Side-chain substitutions in a minibinder against a Xanthomonadaceae ankyrin repeat protein

A surface that mixes exposed nonpolar groups with histidines and charged side chains poses a double problem: a binder must cover the former while giving the latter either partners or access to water. The target here, an ankyrin repeat domain-containing protein from Xanthomonadaceae, presents such a surface to a helical minibinder of 94 residues. All structures are computed, and every statement about binding is a prediction from a modeled interface rather than a measurement.

Target sequence: MTNTDLLAAIQQRNPAQVTAAIARGAQPNAHDARGYTPFHVALLTADAATARALLDGGADPRVVTKLAQGRDMGAKTLVAYRHGRAHAHPPGSREREAEFATCEGLDRLLDERGVEATLDDTHWWMKGVEDAADIADRQGRPWKAAG

Starting binder sequence: MSSIAKKFLKLGLEAVKNEKLSLDYDDLKYDFGDILALIAEGISSREEREELYREVEEKFKKIAKKQGFDFEKFKKEVERMYGFLLEDIKEEKS

Initially, binder helix 1 runs from target His83 and Glu104 toward Leu119, helix 2 lies against target Trp125 and Met126, and helix 4 reaches target Trp143 and Arg96. Each variant is compared with the reference, meaning the best design up to that point.

Changing phenylalanine 8 to tyrosine and aspartate 34 to isoleucine is predicted to strengthen binding greatly. In helix 2, Asp34 touches only target Met126, whereas Ile34 also covers Thr122 and His123. In helix 1, Tyr8 trades target Trp125 for Ala117. Replacing a carboxylate beside methionine with a hydrocarbon plausibly makes burial easier, although neither substitution can be credited alone. Both enter the reference.

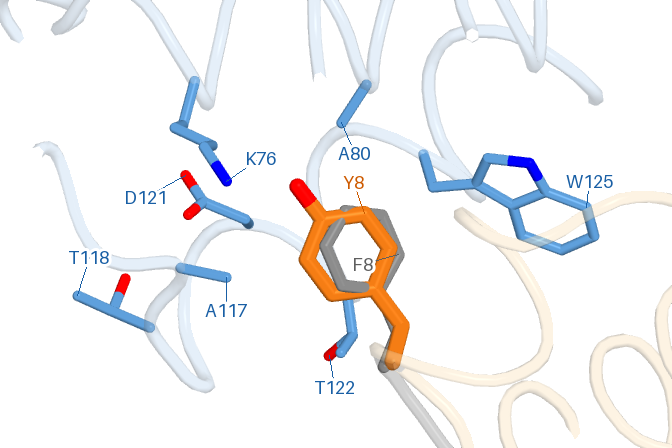
Phenylalanine 8 to tyrosine, with the old side chain in gray, the new one in orange and target residues, including Ala80, Asp121 and Trp125, in blue. These views use one predicted model apiece and draw its polar contacts as dashes; only those that persist from model to model count as bonds in the text.

With alanine 37 to serine and phenylalanine 84 to valine, the design is less likely to bind, by the model, and the reference stands. Ser37 still meets target Trp125, while Val84 in helix 4 keeps target Trp143 but loses Ala146. The salt bridges from binder Asp88 and Glu92 to target Arg96 also disappear. A smaller side chain may seat helix 4 less firmly, but the serine could contribute too.

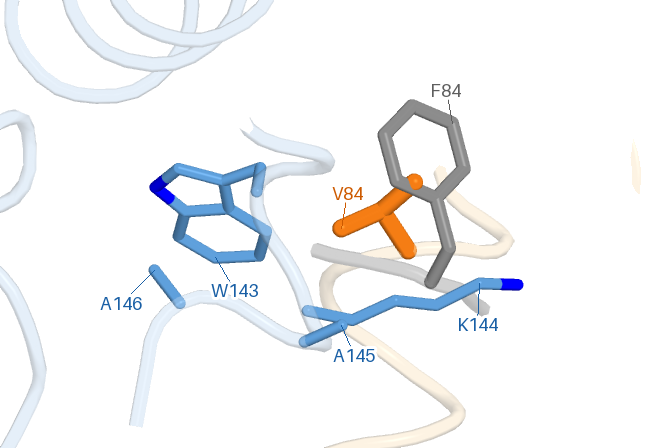
Phenylalanine 84 to valine beside target Trp143, Lys144, Ala145 and Ala146.

Alanine 37 to tryptophan is predicted to weaken binding sharply and is not retained. The indole reaches beyond target Trp125 to Met126, Val129, Trp143 and Ala145, but binder Leu85 loses target Trp143 and binder Glu41 loses target His83. The large ring may be gaining its contacts by displacing better-placed neighbors.

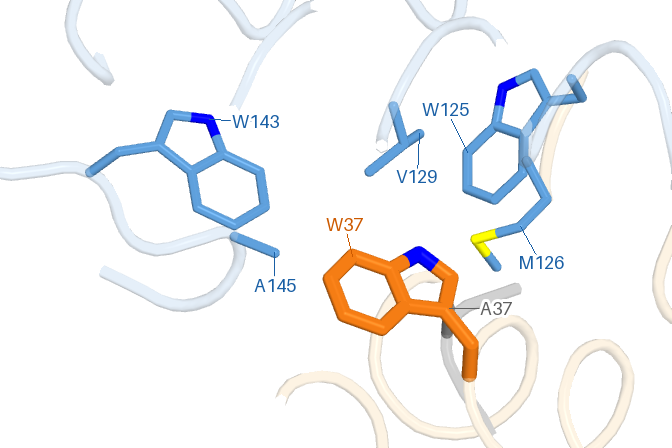
Alanine 37 to tryptophan among target Trp125, Met126, Val129 and Trp143.

The variant combining lysine 7 to arginine with leucine 11 to lysine is far less likely to bind, by the model, and is set aside. In the reference, these helix 1 residues have distinct roles: Lys7 forms salt bridges with target Asp107 and Asp111, and Leu11 rests against target Ala117 and Thr118. The variant cannot be placed reliably on the target. Burying a charge in place of leucine is a possible cause, though the arginine is not tested separately.

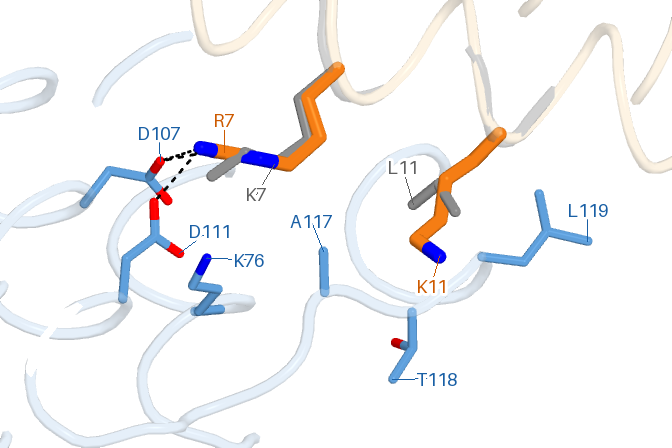
Lysine 7 to arginine and leucine 11 to lysine, with target Asp107, Asp111, Ala117 and Thr118.

Isoleucine 4 to leucine is predicted to strengthen binding and is carried forward. Both isomers sit near the start of helix 1 against target His83, Cys103, Glu104 and Asp107. Farther along, binder Tyr8 exchanges target Ala117 for Trp125, and binder Leu11 gains target Thr122. Moving the branch point away from the backbone generally suits a helix and may let this one settle better, despite some lost hydrogen bonding to target Glu104.

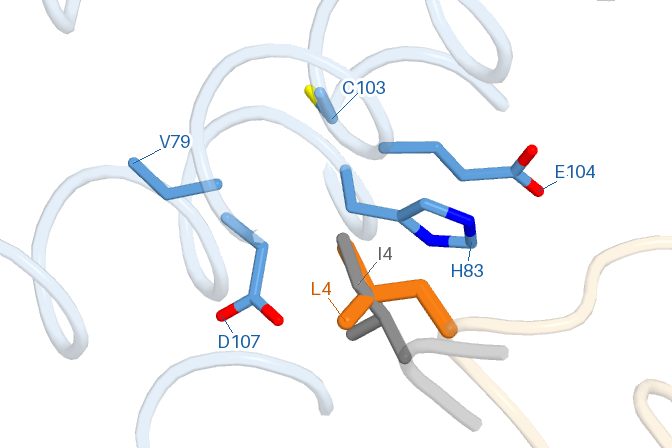
Isoleucine 4 to leucine beside target His83, Cys103, Glu104 and Asp107.

Predicted binding falls steeply with tyrosine 8 to phenylalanine plus glutamate 41 to serine, so neither is kept. Glu41 in helix 2 hydrogen-bonds to target His87 and lies against Trp125, whereas the short serine makes no lasting contact. Phe8 retains the tyrosine's partners and adds target Thr122. The contacts point toward position 41 as the cause, without isolating it.

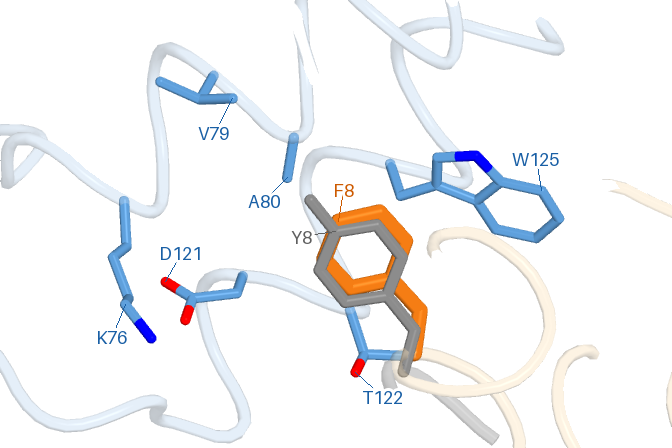
Tyrosine 8 to phenylalanine among target Ala80, Asp121, Thr122 and Trp125.

Aspartate 88 to lysine makes the design much more likely to bind, by the model, and gives a new reference. Either side chain touches target Trp143 from helix 4. Elsewhere, binder Ala37, Glu41 and Leu85 gain packing with target Met126, His87 and Glu130, respectively. Lysine's longer aliphatic stem and positive charge may suit an indole better than a carboxylate does, but its unchanged partner leaves that explanation uncertain.

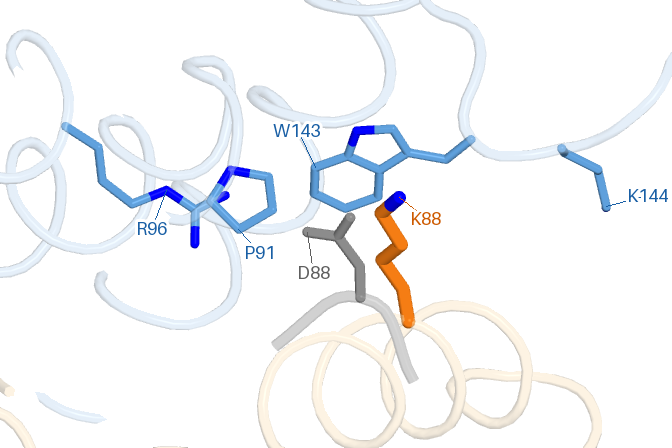
Aspartate 88 to lysine, with target Pro91, Arg96, Trp143 and Lys144.

Together, leucine 38 to methionine and glutamate 92 to histidine are predicted to weaken binding greatly, and both are dropped. Leu38 in helix 2 lies against target Thr122 and Trp125, while Glu92 in helix 4 touches target Pro91 and pairs with Arg96. Neither replacement holds a stable contact, and the binder shifts on the target. Lost packing, the lost salt bridge or both could be responsible.

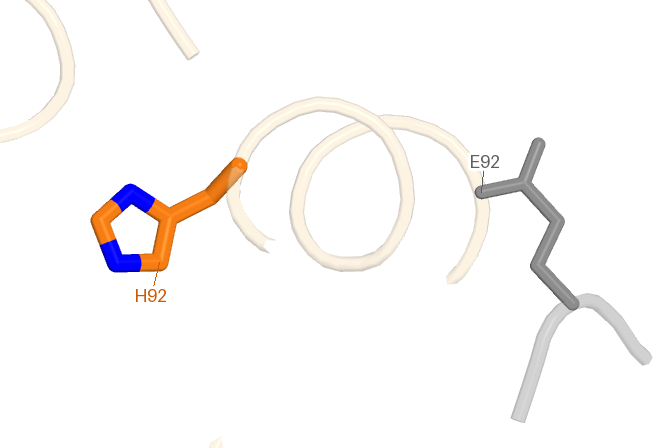
Glutamate 92 to histidine, with the old binder overlaid on the new pose and no target residue near enough to draw.

For glutamate 41 to glutamine, the prediction is much weaker binding, and glutamate stays. The amide preserves the hydrogen bond to target His87 and the packing against His87 and Trp125, although binder Phe84 loses target Trp143 and Lys144. The local contacts do not explain the penalty. Because the two side chains are so similar in shape, the negative charge itself may matter.

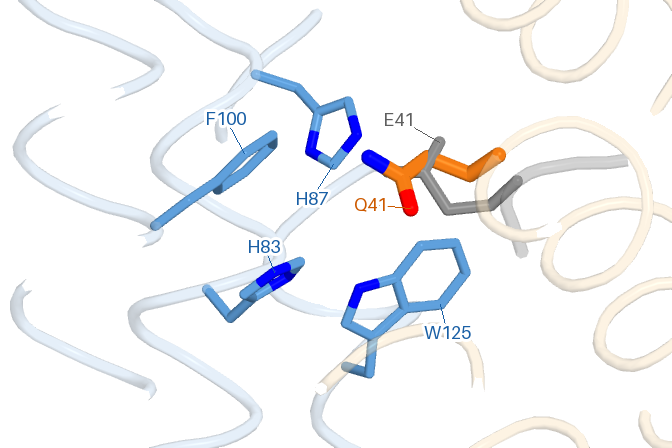
Glutamate 41 to glutamine near target His83, His87, Phe100 and Trp125.

Alanine 15 to serine leaves the design far less likely to bind, by the model, and is not adopted. The alanine methyl in helix 1 meets target Leu119, and the variant has no dependable bound arrangement. A hydroxyl may be poorly accommodated against leucine, and serine is also a weaker helix former.

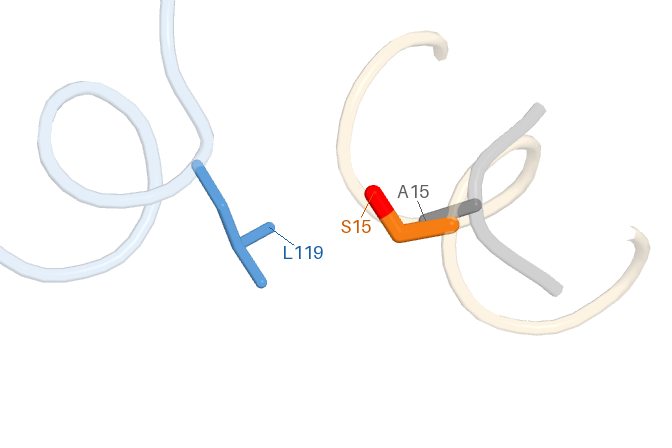
Alanine 15 to serine beside target Leu119.

At the binder's amino terminus, methionine 1 to arginine is predicted to weaken binding substantially, leaving the reference in place. Methionine has no persistent partner, and arginine only grazes target Glu97. Meanwhile, target Thr122 gains binder Tyr8 but loses binder Leu11, Ile34 and Leu38. How a terminal substitution would cause this distant rearrangement is unclear.

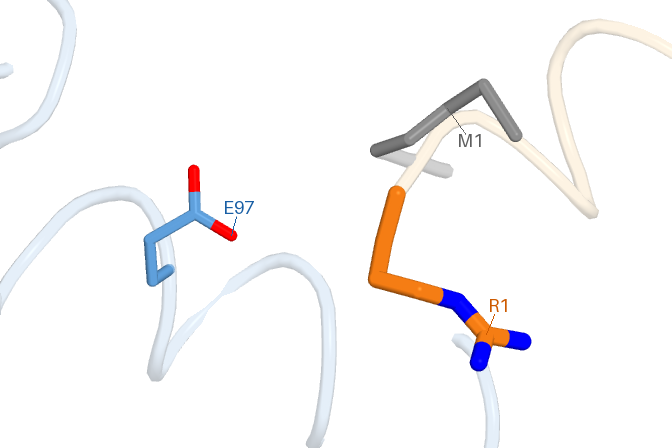
Methionine 1 to arginine near target Glu97.

Glycine 33 to leucine leaves predicted binding about the same and is not carried forward. Leucine gives this helix 2 position a new contact with target Met126, but binder Ala37 loses that same residue and binder Leu38 loses target Thr122. Packing seems to be redistributed with little net benefit.

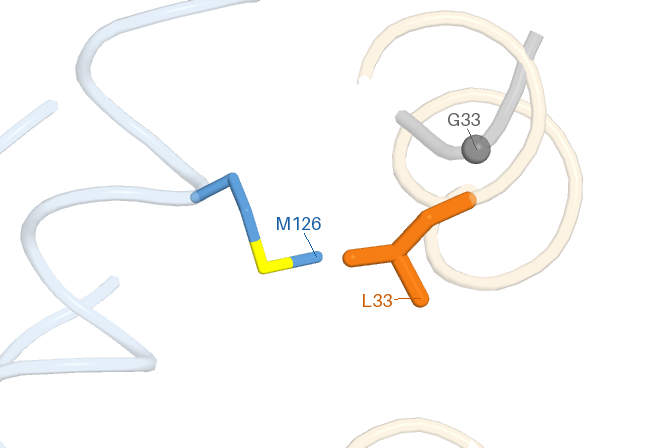
Glycine 33 to leucine beside target Met126.

Pairing leucine 4 to histidine with alanine 15 to valine makes binding far less likely, by the model, and the pair is discarded. No reliable placement emerges from which to read new contacts. Histidine puts a polar ring where leucine fits against target His83 and Cys103, while valine adds a branched, bulkier group at target Leu119. Either could unsettle helix 1.

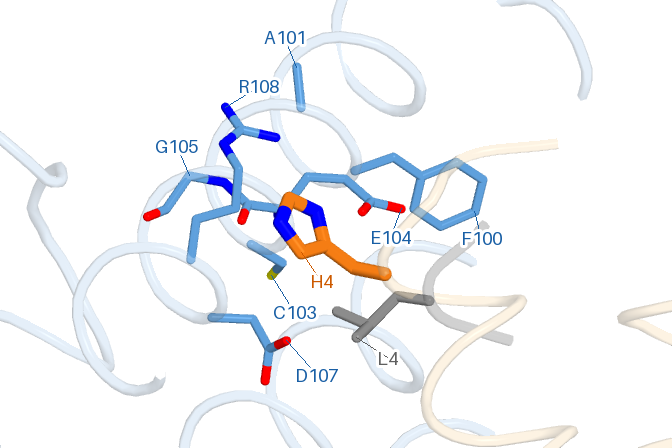
Leucine 4 to histidine, with the variant overlaid on the earlier design's pose near target Cys103, Glu104 and Asp107.

With glutamate 92 to aspartate, the design is about as likely to bind as before, by the model, and the reference keeps glutamate. The shorter side chain still touches target Pro91 and forms the salt bridge with Arg96. This position appears to tolerate the loss of a methylene when the carboxylate remains.

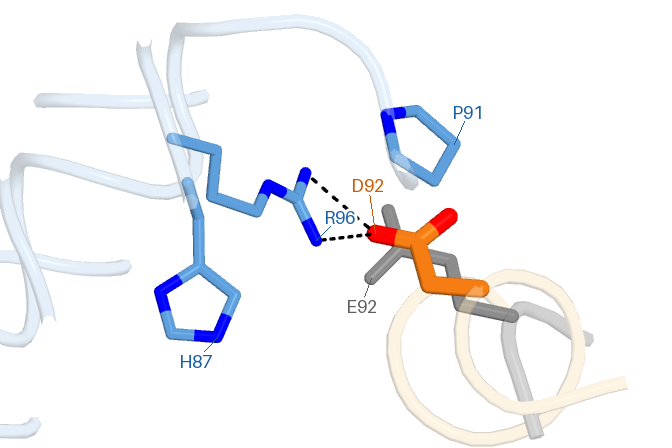
Glutamate 92 to aspartate, with target His87, Pro91 and Arg96.

A large predicted loss of binding follows alanine 37 to tyrosine, so alanine is retained. The ring adds target Val129 to the contacts with Trp125 and Met126, but binder Leu38, Phe84 and Leu85 lose target Thr122, Trp143 and Met126, respectively. As with tryptophan, bulk here seems to disrupt the surrounding packing of helices 2 and 4.

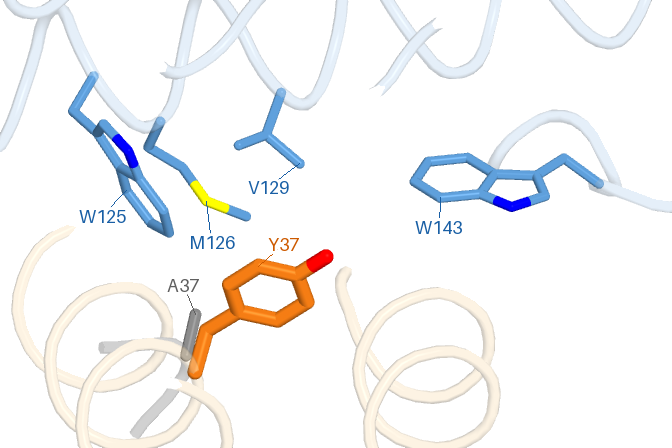
Alanine 37 to tyrosine among target Trp125, Met126, Val129 and Trp143.

Glutamate 41 to threonine is predicted to weaken binding severely and is rejected. Threonine still touches target Trp125 but no longer reaches His87, and binder Leu85 loses target Met126 and Glu130. Serine, glutamine and threonine all lack the carboxylate, which suggests that this site favors a negative charge on a side chain long enough to meet the histidine.

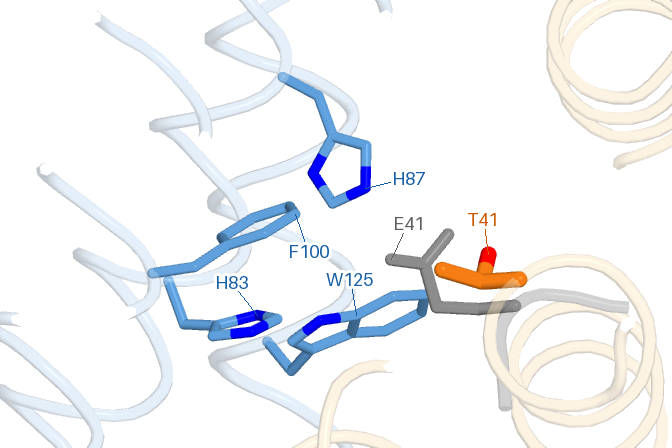
Glutamate 41 to threonine near target His83, His87, Phe100 and Trp125.

By the model, glutamate 92 to isoleucine makes binding much less likely, and the reference is unchanged. Isoleucine touches both target Pro91 and Arg96 but cannot form the salt bridge. Set beside the tolerated aspartate, this implies that charge pairing matters more here than simple contact.

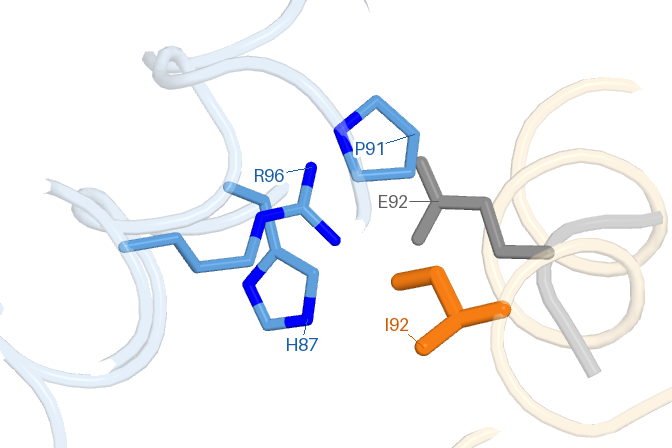
Glutamate 92 to isoleucine, with target His87, Pro91 and Arg96.

Aspartate 31 to asparagine has little effect on predicted binding and is not kept. Asp31 in helix 2 hydrogen-bonds to target His123, whereas asparagine merely brushes target Leu119. That hydrogen bond seems to contribute little, perhaps because water can replace it.

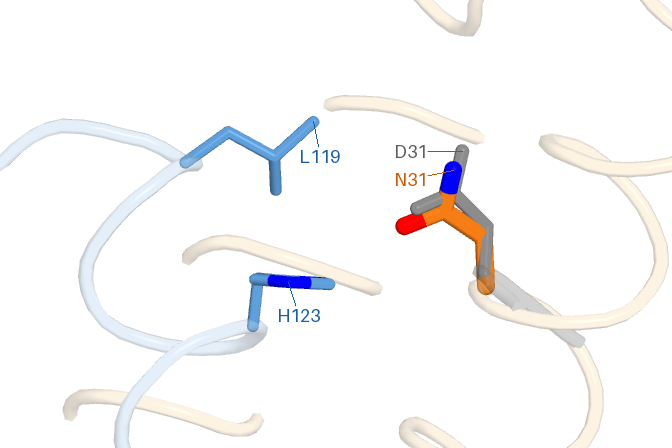
Aspartate 31 to asparagine near target Leu119 and His123.

The best design overall carries isoleucine 4 to leucine, phenylalanine 8 to tyrosine, aspartate 34 to isoleucine and aspartate 88 to lysine. It is predicted to bind far more strongly than the starting design, and its interface is modeled with confidence.

Final binder sequence: MSSLAKKYLKLGLEAVKNEKLSLDYDDLKYDFGIILALIAEGISSREEREELYREVEEKFKKIAKKQGFDFEKFKKEVERMYGFLLEKIKEEKS

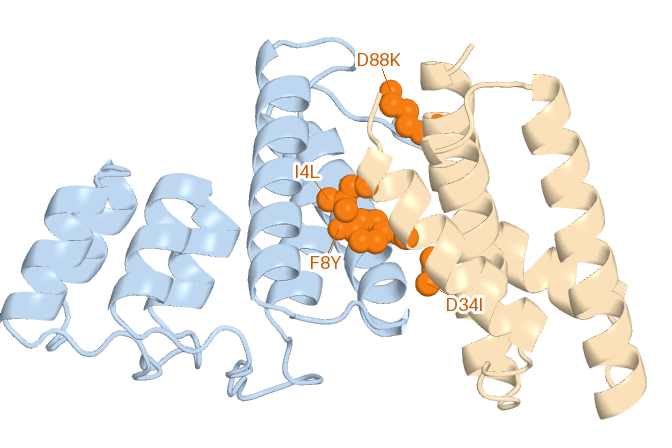
The final complex, with the target in pale blue, the binder in pale orange and the side chains that differ from the start as orange spheres.

The predictions favor a binder with closely fitted, largely nonpolar packing supported by specific charges. On helix 1, this means leucine at position 4 against target His83 and Cys103, leucine at 11 against target Ala117, and alanine at 15 against target Leu119. Tyrosine at 8 and isoleucine at 34 are favored as a pair, covering the target helix that bears Asp121, Trp125 and Met126. Position 37 does best as a small alanine, and lysine is preferred to aspartate at 88, beside target Trp143. Binder Lys7, Leu38 and Phe84 also appear worth preserving, although they, like Leu11, are changed only in paired substitutions.

The clearest predicted polar preferences are glutamate at binder position 41, facing target His87, and either acidic residue at 92, facing target Arg96. Positions 31 and 33 tolerate the substitutions tried. The predictions argue against removing the carboxylate at 41 or 92, placing an aromatic ring at 37, or introducing serine at 15 or arginine at 1. Added contacts bring no expected benefit here when they come at the expense of neighboring packing.